# Designing a minibinder for an Acinetobacter immunity protein

The target is the Immunity protein 35 domain-containing protein from *Acinetobacter gyllenbergii*.

Target sequence: MKNISLDTAKEIIETKLTKISKESGEKCVIASIHELKDDRWIFGYNTEAFIKYNKISHCLAGNIPFFVSKTGELRHLTNDEYNSFLKKEN

Starting binder: NPPKTPDDLVLQLVQRLDRWIRERDLTPIYAIIRIKRVGPDGTFTLERKNTTDDRVEPITRAIEDILRELGAEISPPEDYSWDVKLPDQSPSN

The predicted pose of the binder on its target:
Amino acid sequence: MKNISLDTAKEIIETKLTKISKESGEKCVIASIHELKDDRWIFGYNTEAFIKYNKISHCLAGNIPFFVSKTGELRHLTNDEYNSFLKKEN
Amino acid sequence: NPPKTPDDLVLQLVQRLDRWIRERDLTPIYAIIRIKRVGPDGTFTLERKNTTDDRVEPITRAIEDILRELGAEISPPEDYSWDVKLPDQSPSN
Repeated sequence: MKNISLDTAKEIIETKLTKISKESGEKCVIASIHELKDDRWIFGYNTEAFIKYNKISHCLAGNIPFFVSKTGELRHLTNDEYNSFLKKEN
Repeated sequence: NPPKTPDDLVLQLVQRLDRWIRERDLTPIYAIIRIKRVGPDGTFTLERKNTTDDRVEPITRAIEDILRELGAEISPPEDYSWDVKLPDQSPSN
């Protein structure tokens, strides 16, 4: 079983963000990376306009972070996981 | 914390809409809440851009409910757009 690299995880997310960018009509970028144990990641994302240029009016709603497993499986955080993540950030 | 600017209202709306989605265990959606045609005295137009979700009506109603909870005056939606006035932006009559 091979663990993927962070660079590979970023590529997986960037491919997904290309699709989201087309659906929303706004360029989306990685906003944050939180590394978990055993080569697992949580990726936050939002529009480039919001992240790079502070254009609040372009902020996404419903952009629940992605989880990327050590083998490259991609999914959104579940509601429980996101709530737990928010509590730790507080 | 009533919103004092259109940006503040959008941030509070986004936060509450994210919670609304999580509470209903919905498949994540992607919506942009865009401010358009900023006018004087706390008036502006809001637009929701994301029409690929078959839950359009419940999401539209959620946005309207949240805007009213935040104290904004809104018009009925037209093509996912609202004319909005922030709370307490009017001079005394």

The structures and binding effects described here may be plausible, but all are computed and none is measured.

## The binder loop beside target G62

The first mutant is T27G/I29V, and the modelled interaction gets stronger. The starting binder cannot be placed reliably on the target. Now binder V29 forms a backbone-to-backbone hydrogen bond with target G62, while binder G27 grazes target I64. Glycine's flexibility or valine's smaller size may let this loop settle. The mutant becomes the baseline, the best design so far, on which further mutations are made.

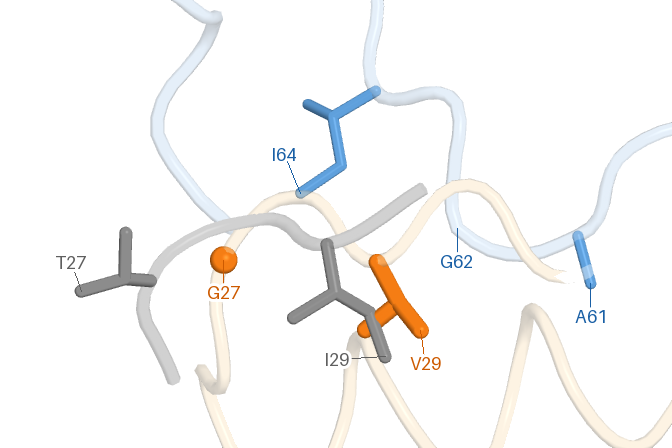
T27G/I29V near target A61, G62 and I64, with old side chains gray, new ones orange and target residues blue. Throughout, dashed lines are the polar contacts of just the one model drawn; the text goes by what most predictions agree on, which may be fewer bonds.

Next comes R19E/V29L/R34Q, which the calculation favors. Binder E19, on the first helix, has no lasting target contact, and L29 keeps the backbone bond to target G62. On the binder's first strand, Q34 hydrogen-bonds to target E26 in place of arginine's salt bridge, and binder K49 takes up a salt bridge with that glutamate. Binder R22 and P28 also reach target N79 and I64, respectively, while binder T51 leaves target E23. No single mutation can be credited, and all three join the baseline.

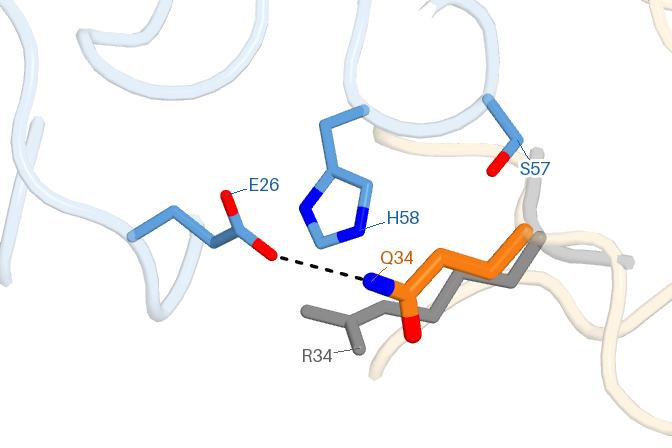
R34Q with target E26, S57 and H58.

## The target surface around I56, L60 and A61

With L11V/T52R, the modelled interaction gets weaker. Binder L11, in the first helix, rests against target I56, which the shorter valine hardly reaches. The new loop arginine meets target E23, where threonine had no regular partner, but binder R22 loses its backbone hydrogen bond to target N79. These losses may outweigh the added contact, and the baseline stays.

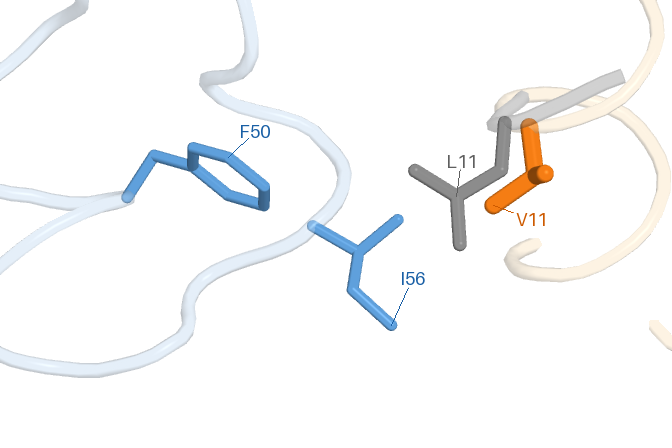
L11V with target F50 and I56.

V14E/I32V is strongly disfavored by the calculation, and the binder no longer has a dependable pose. In the baseline, helix residue V14 sits against target A61, and strand residue I32 fits among target S24, E26, H58 and L60. Putting a charge against alanine's methyl group is probably costly, and trimming isoleucine could leave a gap. Either might be responsible, and neither is kept.

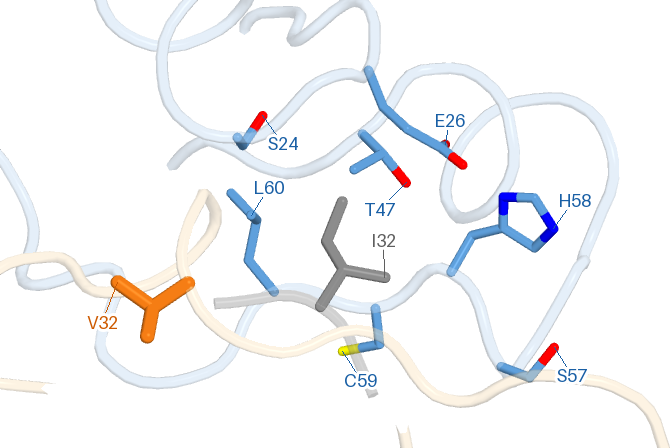
I32V, laid onto the baseline's pose, with target S24, E26, H58, L60 and their neighbors.

Y30V/I32L makes the modelled interaction much weaker. Binder Y30 reaches from the loop to target I20, E23, Y45 and H76, hydrogen-bonding to the histidine, whereas valine contacts only target L60. Binder L32 keeps isoleucine's partners except target S24. Binder T51 regains target E23, but the P28 contact, the L29 backbone bond and the K49 salt bridge all disappear. A short nonpolar residue at 30 seems poorly suited to this partly polar patch. The baseline stands.

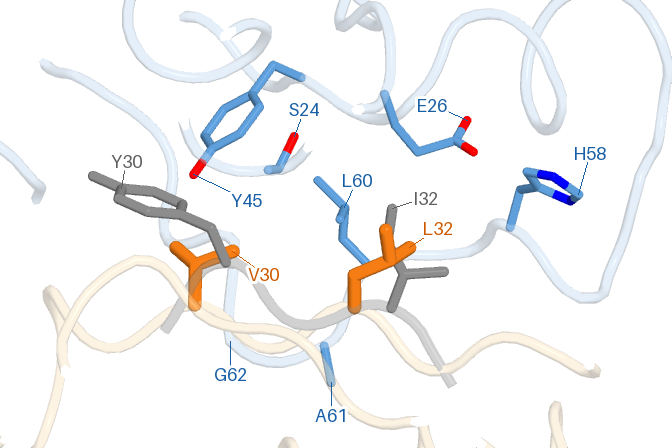
Y30V/I32L with target S24, E26, Y45, H58, L60, A61 and G62.

For Y30E/A31L, the modelled interaction gets stronger. Binder E30 gives up target E23 and H76, but lies against target I20, Y45 and L60 and hydrogen-bonds to Y45. This suggests that reach and a polar tip matter more here than an aromatic ring. Binder L31 retains alanine's backbone bond to target A61 and adds nonpolar contact with it. Binder I21 now meets target G62, and L29 gains a backbone bond to target N63. Both mutations are carried forward, their separate contributions unknown.

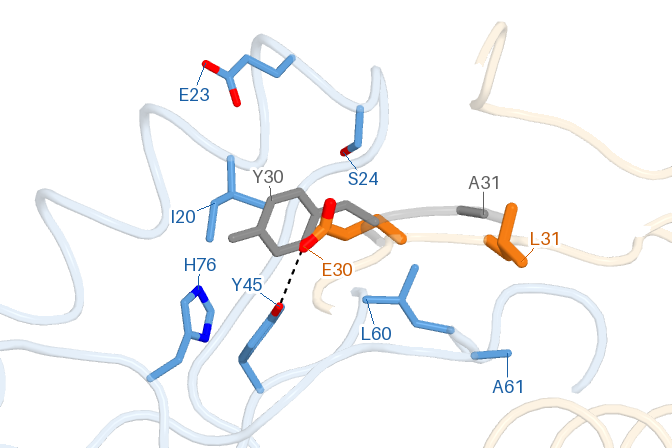
Y30E/A31L with target I20, E23, Y45, L60, A61 and H76.

## The binder's first helix and first strand

L17Y/I21T, both in the first helix, is heavily disfavored by the calculation. Tyrosine extends leucine's contact with target A61 to G62, but threonine loses isoleucine's hold on G62 and only brushes target N79. Binder L29 loses both backbone bonds, and E30 leaves target I20. The changed helix face may be displacing the binder loop, so the baseline is retained.

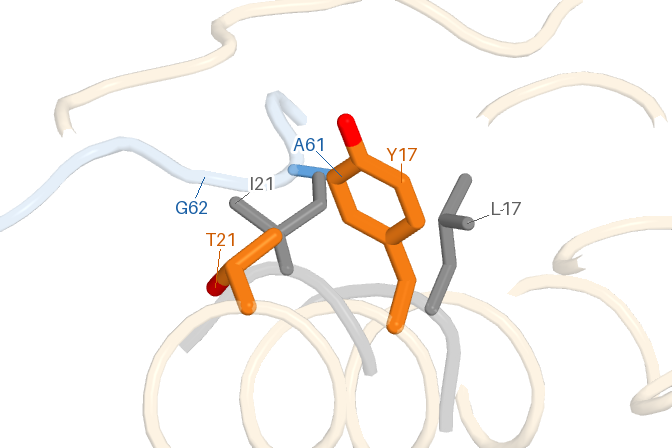
L17Y/I21T beside target A61 and G62.

The calculation favors I33L/R55K. Strand position 33 only skims target S57 with either side chain, and loop position 55 has no persistent contact before or after. The contacts do not explain the gain, though an effect on the binder's own fold is possible. This mutant is the new baseline.

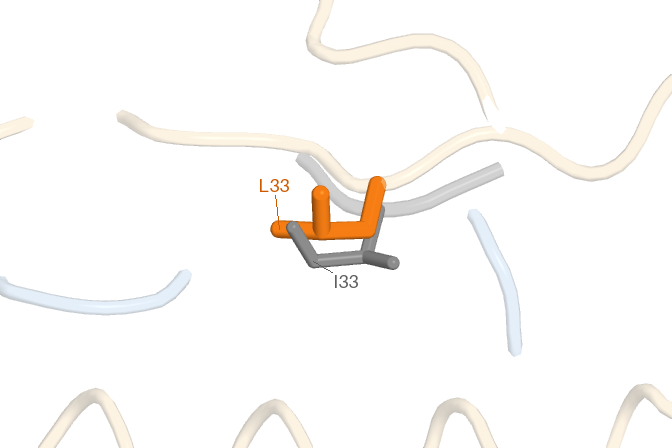
I33L, with no target residue close enough to be drawn.

I32L/T51P leaves the modelled interaction about the same. Leucine touches the same target residues as isoleucine (E26, H58 and L60), and loop position 51 stays clear of the target. Binder D7, V14 and D18 gain contacts, while R22 loses a hydrogen bond to target N83 and I35 leaves target S57. Leucine appears tolerable at 32, which points to Y30V as the likelier problem in Y30V/I32L. The baseline is unchanged.

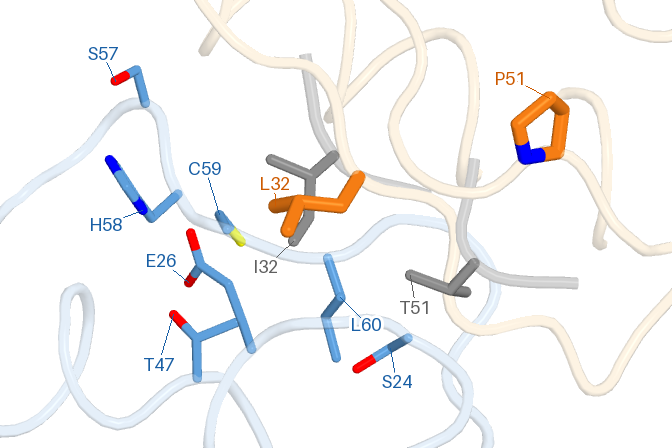
I32L/T51P with target S24, E26, H58, L60 and nearby residues.

## Side chains around target G62 and N63

D25G/L29N/I32L weakens the modelled interaction sharply. Loop position 25 only grazes target N79 as either aspartate or glycine, and position 32 keeps its partners. Binder N29 preserves the backbone bonds to target G62 and N63 but loses leucine's close fit against G62, while binder E30 adds contact with target Y45. Since I32L seemed tolerable, suspicion falls on the polar asparagine or on glycine loosening the loop. Nothing is carried forward.

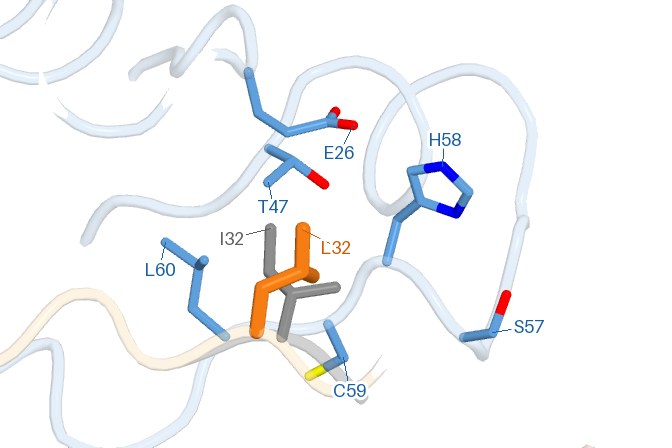
I32L with target E26, T47, S57, H58, C59 and L60.

I21L/L29A is disfavored by the calculation. Binder L21 scarcely reaches target G62, and A29 keeps the backbone bonds while losing leucine's snug contact with that residue. Glycine has no side chain, so a binder can lie right against its backbone, and both mutations plausibly leave that surface less well covered. The baseline keeps I21 and L29.

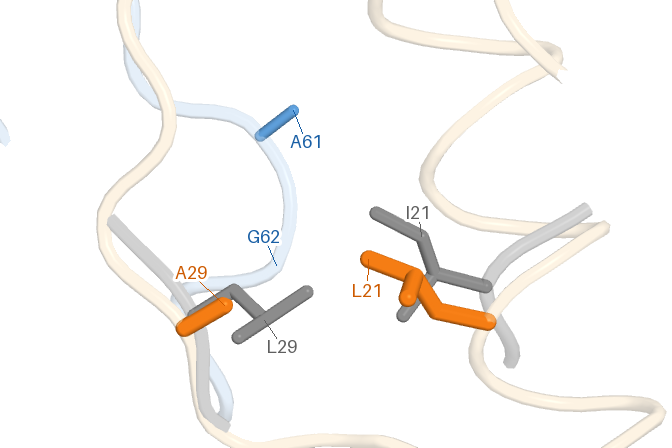
I21L/L29A beside target A61 and G62.

The modelled interaction also gets weaker with L17I/I21Q. Binder I17 still touches target A61. Q21 keeps contact with target G62, hydrogen-bonds to its backbone and reaches target I64, and binder L11 gains target I56. These added contacts do not account for the decline. Burying a polar amide, or placing a beta-branched residue in the helix at 17, could carry a cost. Neither mutation is adopted.

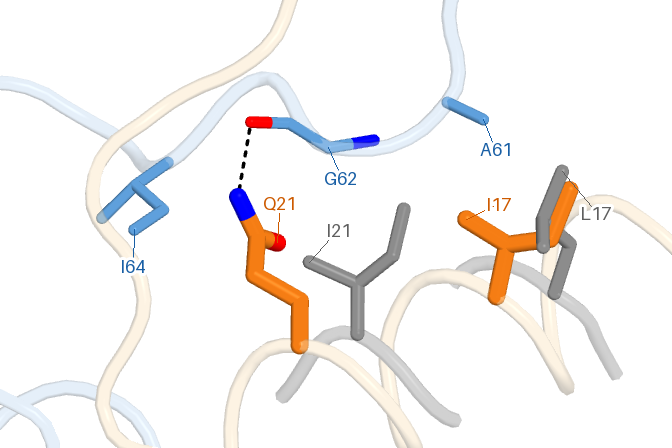
L17I/I21Q with target A61, G62 and I64.

## The target's N79 to L86 helix and the binder's second strand

R22Q/K49Y makes the modelled interaction far weaker. Binder R22 stretches from the first helix along target Y82 and L86 and hydrogen-bonds to N83. The shorter glutamine keeps Y82 and N83 and adds a backbone hydrogen bond to target N79, but misses L86. Binder K49, on the second strand, has no stable target contact in this baseline, and tyrosine just brushes target S24. Binder Q34 regains its bond to target E26, while L29 loses its close fit on target G62. Lost nonpolar contact may contribute, and the baseline holds.

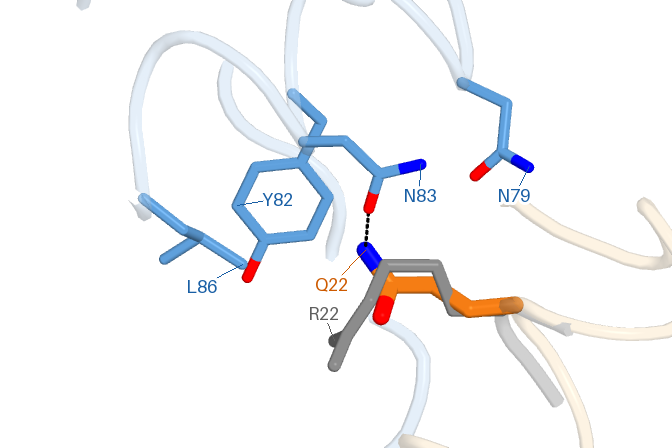
R22Q with target N79, Y82, N83 and L86.

D25E/L29Q/K49G is likewise strongly disfavored by the calculation. The longer E25 makes fuller contact with target N79, Q29 retains all of leucine's contacts, and G49 has no target partner. Binder I21, however, loses target G62. That small change hardly explains so large a drop, although glycine could also destabilize the binder's strand. The mutant is set aside.

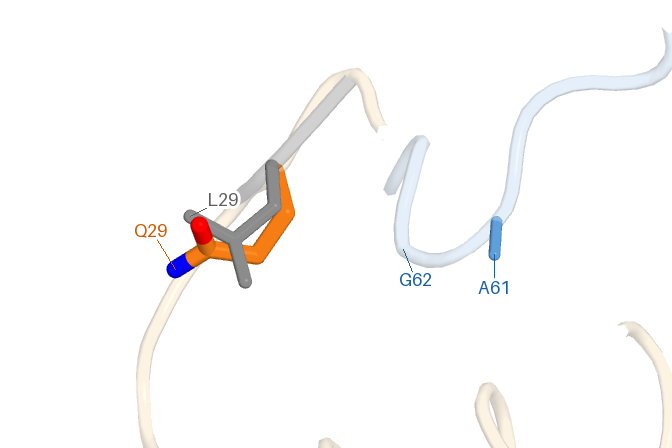
L29Q beside target A61 and G62.

## The binder loop against target I20, Y45 and G62

With L29I/K49Q, the modelled interaction gets weaker. Isoleucine keeps both backbone bonds and the fit against target G62, and glutamine, like lysine, stays off the target. Binder L11, E30 and Q34 even gain contacts, so the interface offers no clear explanation. Leucine's shape or lysine's charge may matter in less direct ways, and both stay in the baseline.

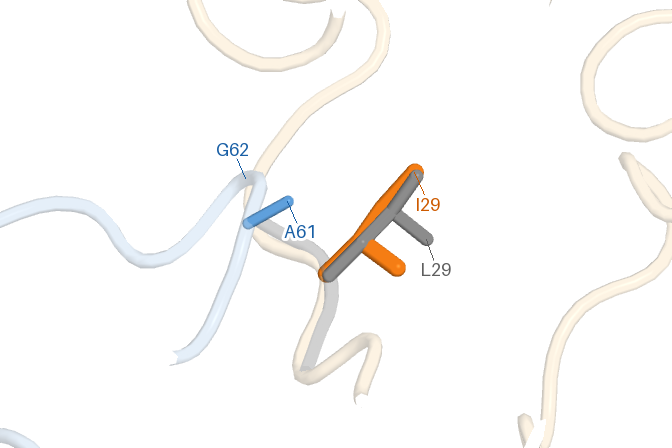
L29I beside target A61 and G62.

D18S/L29E/E30Q is disfavored by a wide margin in the calculation. Helix residue S18 preserves aspartate's hydrogen bond to the backbone of target G62, and Q30 keeps glutamate's contacts with target I20, Y45 and L60. E29 holds the backbone bonds but no longer nestles against G62. Binder I21 also loses G62 and R22 loses target L86, while binder V10 and L11 gain target I56. A charge at 29 is a plausible culprit, though it is not tested alone. These mutations are dropped.

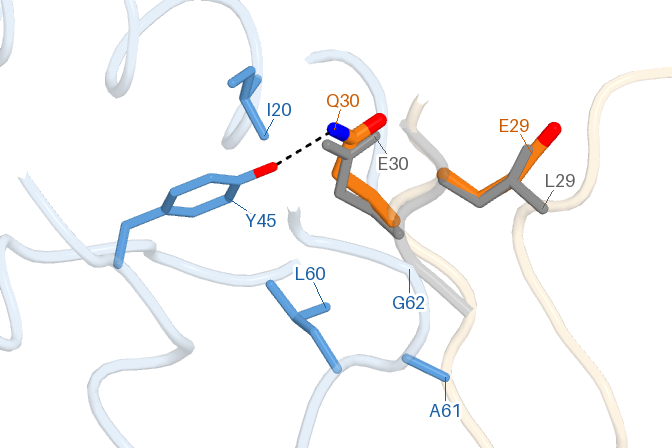
L29E/E30Q with target I20, Y45, L60, A61 and G62.

## What this target wants from a binder

The best design overall is the baseline established by I33L/R55K. It carries R19E/T27G/I29L/Y30E/A31L/I33L/R34Q/R55K relative to the start, has a confidently modelled interface, and is predicted to interact far more strongly.

Final binder: NPPKTPDDLVLQLVQRLDEWIRERDLGPLELILQIKRVGPDGTFTLERKNTTDDKVEPITRAIEDILRELGAEISPPEDYSWDVKLPDQSPSN

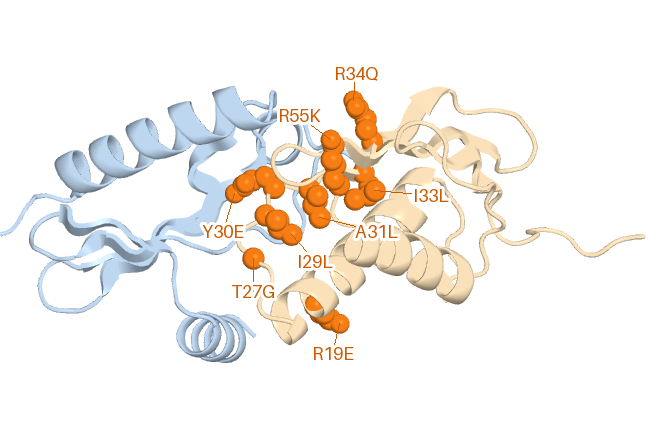
The whole final complex, with the target pale blue, the binder pale orange and side chains that differ from the start as orange spheres.

The predictions favor a binder that pairs its backbone with the target's A61, G62 and N63 loop, here through binder L29 and L31, and surrounds those bonds with nonpolar side chains. Binder V14, L17 and L31 cover target A61, while I21 and L29 cover target G62, whose backbone also hydrogen-bonds to binder D18.

Around this core, the calculation favors a side chain with reach and a polar tip at binder position 30, such as glutamate, to meet target I20, Y45 and L60. It accepts isoleucine or leucine at 32 against target E26, H58 and L60, and prefers the long arginine at 22 along target Y82, N83 and L86. Binder P28 lies against target I64 and H76, and binder D7, V10 and I35 line target I56 and S57.

The predictions argue against a charge at binder position 14, valine at 30 or 32, small or polar residues at 21 and 29, and replacing K49. Even swaps between leucine and isoleucine at 17, 21 and 29 appear in disfavored mutants. Every mutant combines several mutations, so these preferences are inferences, and an extra contact alone does not guarantee a stronger predicted interaction.